# Reshaping a nanobody against a TrmB domain protein

The target is the transcription regulator TrmB N-terminal domain-containing protein from Salinarchaeum, or possibly one domain of it: MAVVESEARRAMCSEIESPTAKLVYLSLAEQGRASVQELQDRLGEPRITLYGVLDSLVDCGVVEVDRGSGGSVYAPA

The starting binder is a nanobody (VHH): DVQLQASGGGSVQAGGSLRLSCVASQNISRFFPMGWYRQVPGSQRERVALIVDDETSYAGSVEGRFTISRDNAKNSIYLQMNNLKPEDSAVYYCRARDVRAYWGQGTQVTVSS

Backbone model:
């Protein structure tokens, strides 16, 4: 049951396989929770790219998002 | 809570154009992402276009044909769809995200050959 659900979720979240998505996830896991601005500073990716990737990672449940004073803050789920 | 109202769908011949509108019930910061998604029956929703501030991105299948834009004074985003193809037929949804995702009700686009 759990294995089948994990495979279905992964198949539905194919963008998680992109090199950029992995880099974003690793930055959150290794360098700590971050806003989009902080991720841009760490990784050098355009804001639009980071927003698109983070949106997909949150939808897939591998990243969580919370409110911050200047916007959203992201962390590993 | 934010409500999003999408409109502007309809039926057109291939090669035609449509302009979708999405009006938010409250002011949404231009620094939070907004976008357009579409869904055909039996498939997952796919992102078509995204806008944050003045930056935009598009799915490859629509790049060069579709343009997303924002009018902050009207709390609205738009999708200009040119050179429409039958494969663009879908229900189109607007979406905004900050901590939570907010979805509009869909608007049907039908492109006949």

The site comprises the target's helical residues R47, I48, Y51, G52, V53, D55, S56, V58 and D59, strand residues V65, D66, R67 and S72, and loop residue G71. Numbering is sequential along each chain and follows no antibody scheme.

Every structure here, and every gain, loss or tie, is computed rather than measured. Each step makes one substitution in the incumbent, the best design so far.

## 1. E55T

The binder's E55, in CDR2, rests against target I48 and hydrogen-bonds to its backbone. Does E55T make this binder stickier? No, it is predicted to be far less sticky. Threonine still touches I48 but loses the hydrogen bond, probably because it is too short.

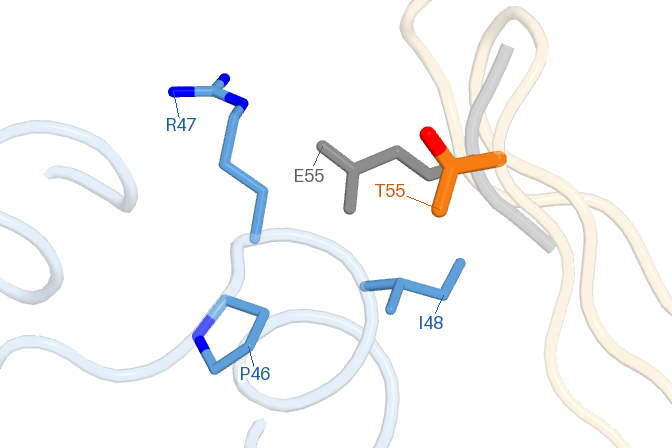
E55T beside target P46, R47 and I48, with the old side chain gray, the new one orange and target residues blue. Here and below, any dashes link polar atoms that lie close in one sampled model; the discussion ignores those that don't recur across predictions.

## 2. D98F

In CDR3, the binder's D98 has a backbone hydrogen bond with target S72. Is binding preserved, improved or reduced following D98F? Reduced, the prediction says. Phenylalanine only grazes target R67 and S72. The bond disappears, as does one from binder F31's backbone to target Y51, suggesting that the loops settle differently.

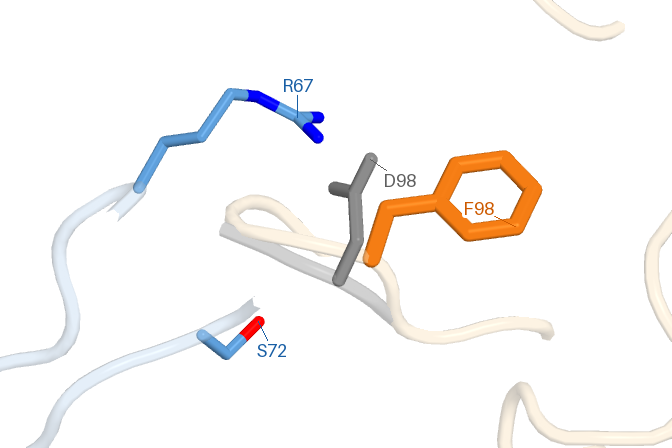
D98F with target R67 and S72.

## 3. D98L

Leucine next replaces the same aspartate, the partner of target S72. Is D98L a neutral change? No, it is predicted to be detrimental. Leucine merely brushes target V65. Both backbone bonds vanish again, and binder V99 leaves target D66. A greasy side chain seems to find little to hold here.

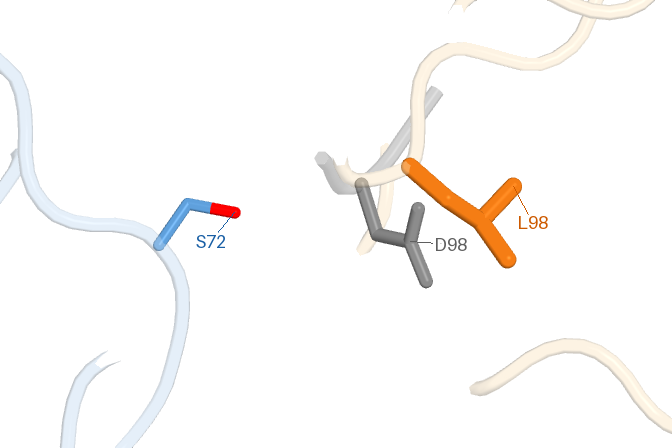
D98L with target S72.

## 4. V99I

The binder's V99, also in CDR3, lies against target D66 and R67. Does V99I make it stickier? No, the two are modelled as about equally sticky. Isoleucine keeps both contacts and reaches target V65, but this apparently adds little. Valine stays.

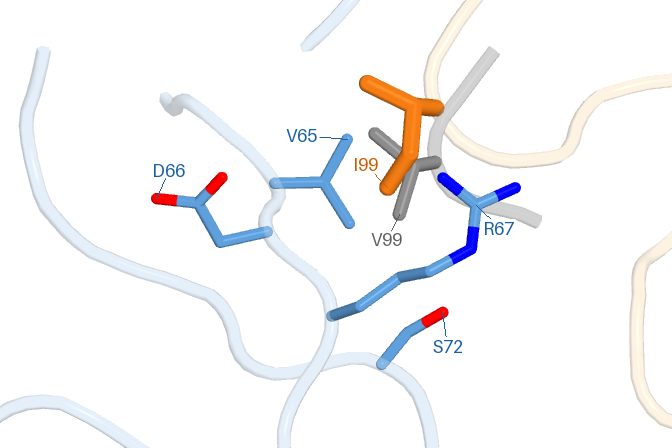
V99I with target V65, D66, R67 and S72.

## 5. Y102N

The binder's Y102, in CDR3, has no lasting contact with the target. What does Y102N do to binding? Predicted binding is reduced. Asparagine makes no lasting contact either, yet the binder's F31–Y51 and E55–I48 hydrogen bonds to the target are lost. Binder R97 gains a backbone bond to target R67, but their positive charges draw close. The tyrosine may support the loop's shape.

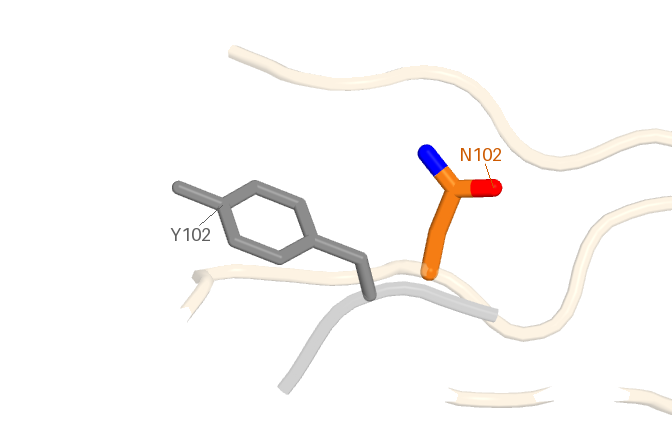
Y102N, with the old binder laid onto the new pose and no target residue near enough to draw.

## 6. D98S

The binder's D98, with its backbone bond to target S72, now becomes a small polar residue. Is D98S neutral for binding? No, it is computed to be detrimental. Serine holds no stable contact, and binder V99 leaves target D66 and R67. With three dissimilar replacements falling short, aspartate itself probably helps position this loop.

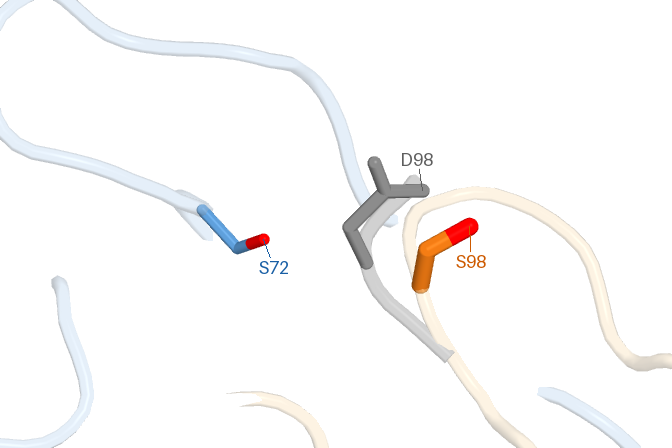
D98S with target S72.

## 7. R95K

The binder's R95, in CDR3, forms salt bridges with target D55 and D59. Does R95K make it stickier? Yes, stickier by prediction, and this becomes the incumbent. Lysine keeps both bridges. Binder L50 gains contact with target Y51, while binder F31 loses its bond to that tyrosine. The smaller charged tip may fit the acidic pair better, though the contacts do not settle why.

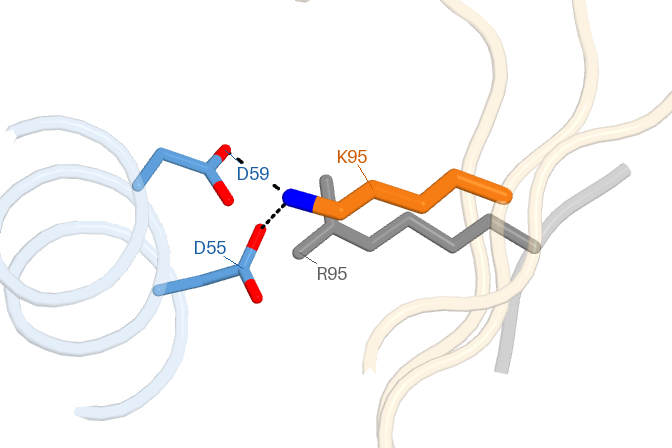
R95K with target D55 and D59.

## 8. V52M

In CDR2, the binder's V52 sits against target I48 and Y51. Is binding preserved, improved or reduced after V52M? It is expected to be reduced. Methionine keeps both contacts and adds target R47, and binder F32 meets target Y51. However, binder L50 loses both I48 and Y51, so the substitution may cost its neighbor more than it contributes.

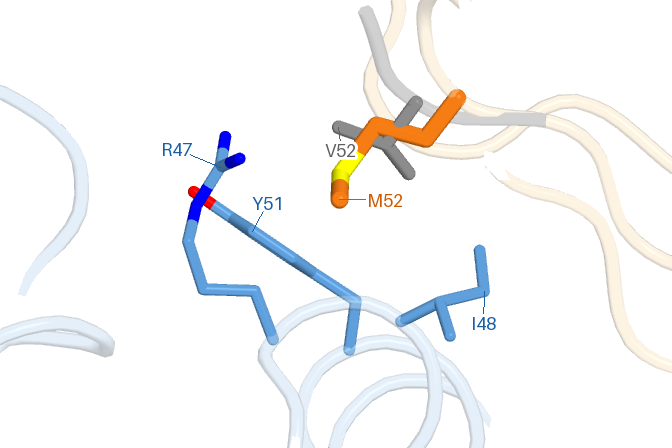
V52M with target R47, I48 and Y51.

## 9. V52Y

The same valine, touching target I48 and Y51, now gives way to a ring. Is V52Y neutral? Yes, it is predicted to be roughly neutral, and valine stays. Tyrosine keeps only Y51. Binder F32 gains that residue as binder L50 loses it, and binder V99 slips off target V65. Bulk alone therefore cannot explain methionine's result; L50 keeping target I48 here may matter.

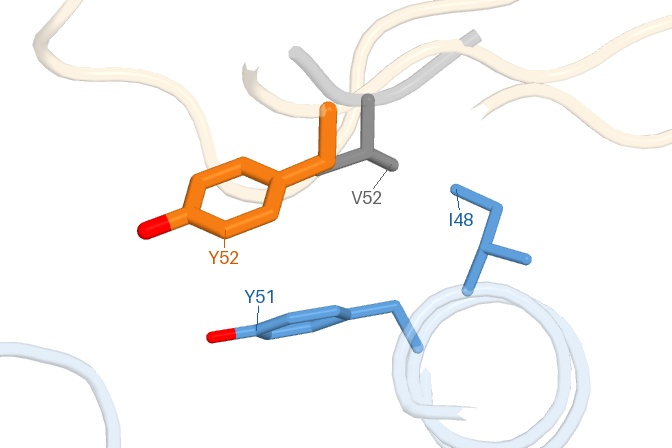
V52Y with target I48 and Y51.

## 10. V99E

In the incumbent, binder V99 touches target V65, D66 and R67. Does V99E make the binder stickier? No, it is modelled as less sticky. Glutamate hydrogen-bonds to R67's backbone, but loses V65 and puts a negative charge beside D66. Repulsion is a likely cost, one that uncharged isoleucine avoids.

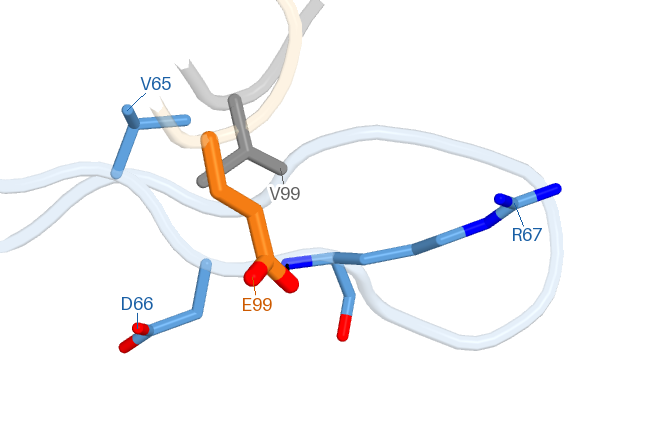
V99E with target V65, D66 and R67.

## 11. P33D

The binder's P33, in CDR1, leans on target Y51. How does binding fare following P33D? It is greatly reduced in the prediction. Aspartate forms a salt bridge with target R67 but sits near the like-charged target D55, and the pose shifts. Binder D53 and E55 find new hydrogen bonds, while the binder's framework R47 loses its bonds to target G52 and S56. Charge repulsion plausibly drives the move.

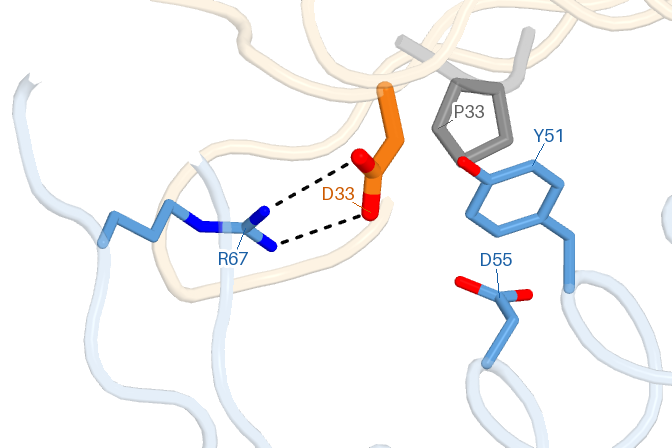
P33D with target Y51, D55 and R67.

## 12. L50F

The binder's L50, in CDR2, contacts target I48 and Y51. Is L50F neutral for binding? No, it is predicted to be beneficial, and joins R95K in the incumbent. Phenylalanine keeps I48 and trades Y51 for target G52. Glycine has no side chain, so it probably leaves room for a flat ring against the helix.

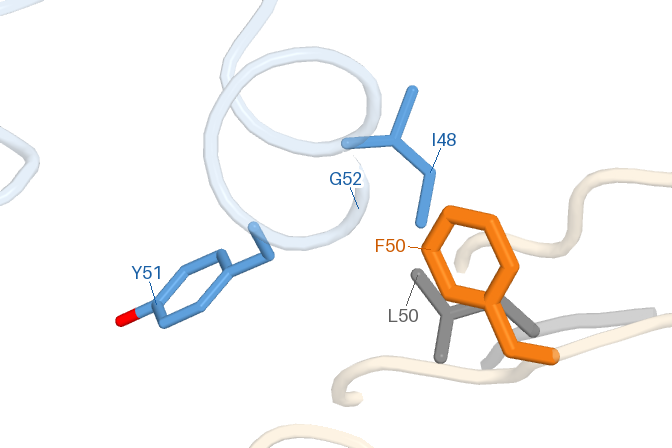
L50F with target I48, Y51 and G52.

## 13. P33D

With F50 in place, binder P33 rests against target D55. Does P33D make this version stickier? No, it is computed to be far less sticky. The two aspartates sit close and the pose shifts again. Binder F50 loses target I48 and G52, and binder R47 loses its bond to G52. The repeat strengthens the case for repulsion.

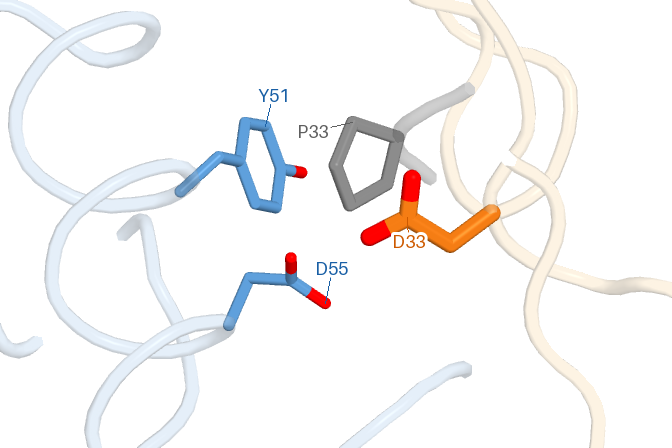
P33D in the F50 design, with target Y51 and D55.

## 14. R97I

The binder's R97, in CDR3, forms salt bridges with target D55 and D59 and touches target V58. Does binding hold, rise or fall with R97I? Predicted binding falls sharply. Isoleucine touches target Y51 and D55 but cannot pair with charges, and binder V99 loses target V65 and D66. A new bridge from binder R47 to D55 apparently cannot make up for the two lost.

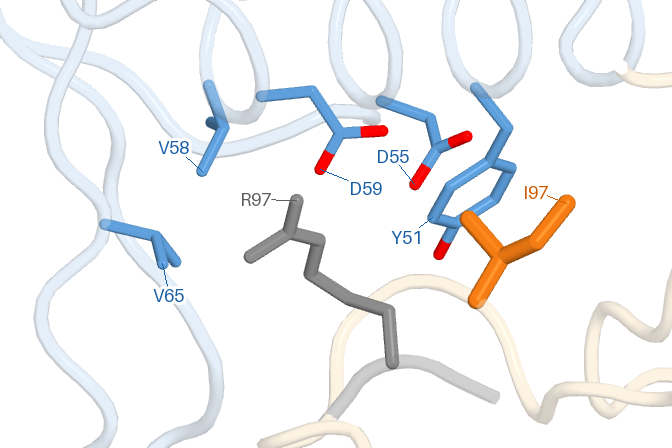
R97I with target Y51, D55, V58, D59 and V65.

## 15. F50M

The binder's F50 covers target I48 and G52. Is F50M a neutral change? No, it is expected to be detrimental. Methionine touches both and adds target Y51, so a missing partner is not the cause. As the comparison with leucine also suggests, a rigid ring may fit this surface better than an aliphatic chain.

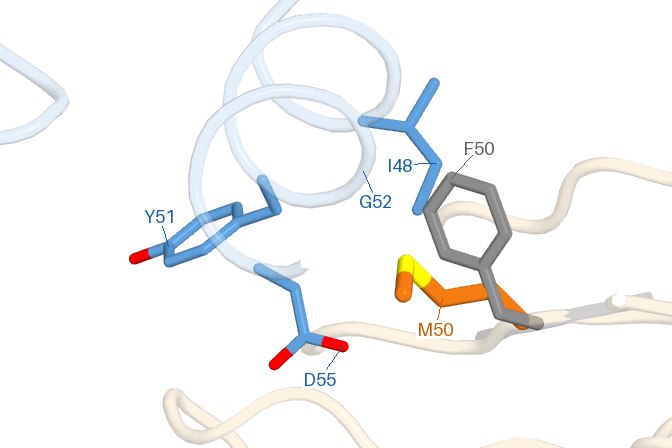
F50M with target I48, Y51, G52 and D55.

## 16. P33M

Binder P33 still lies against target D55. Does P33M make the binder stickier? Yes, it is predicted to be stickier, and becomes the incumbent. Methionine keeps that contact without aspartate's charge. Neighboring binder F32 gains target V65, R67 and G71, while binder V99 loses V65. Replacing proline may free CDR1 to bring F32 into place.

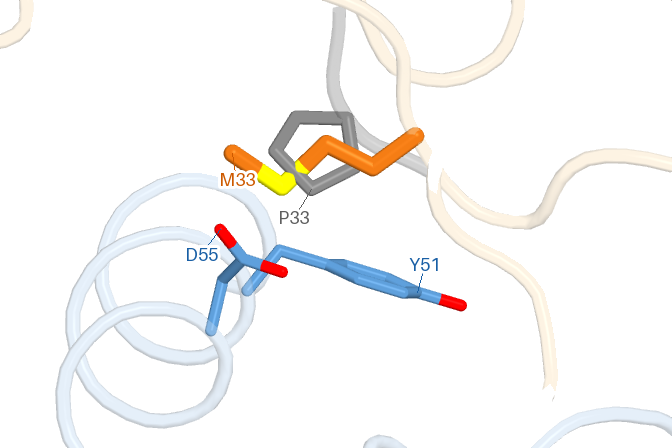
P33M with target Y51 and D55.

## Which design comes out best?

The best carries P33M+L50F+R95K. It is predicted to bind far better than the start, with a confidently modelled interface.

Its sequence is: DVQLQASGGGSVQAGGSLRLSCVASQNISRFFMMGWYRQVPGSQRERVAFIVDDETSYAGSVEGRFTISRDNAKNSIYLQMNNLKPEDSAVYYCKARDVRAYWGQGTQVTVSS

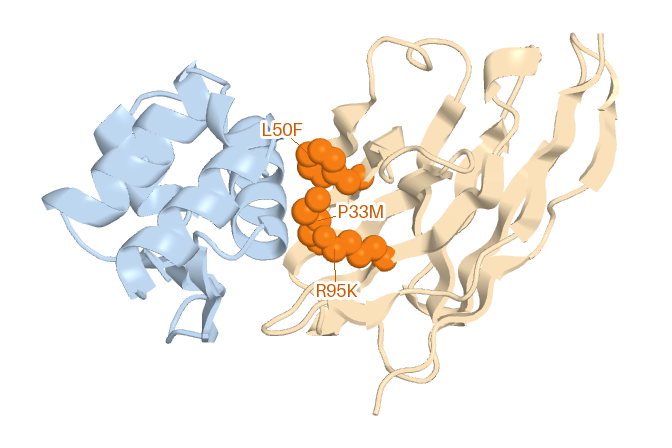
The final complex, with the target pale blue, the binder pale orange and side chains that differ from the start as orange spheres.

## What does this target want from a binder?

The predictions favor positive charge facing target D55 and D59: lysine at binder position 95 and arginine at 97. The binder's framework Y37 adds a hydrogen bond to D55.

Over target I48, Y51 and G52, they favor phenylalanine at binder position 50, with valine sufficient at 52. Methionine does best among the residues tried at 33, where it accompanies binder F32 settling against the target's strands. Valine or isoleucine suits 99.

They also favor keeping the binder's acidic E55 and D98, which in the final model form salt bridges with target R47 and R67 respectively. Binder Y102 is worth retaining despite its lack of steady contact.

The predictions argue against negative charge at binder positions 33 and 99, near target D55 and D66, and against methionine at 50 or 52, where touching more target residues does not mean better modelled binding.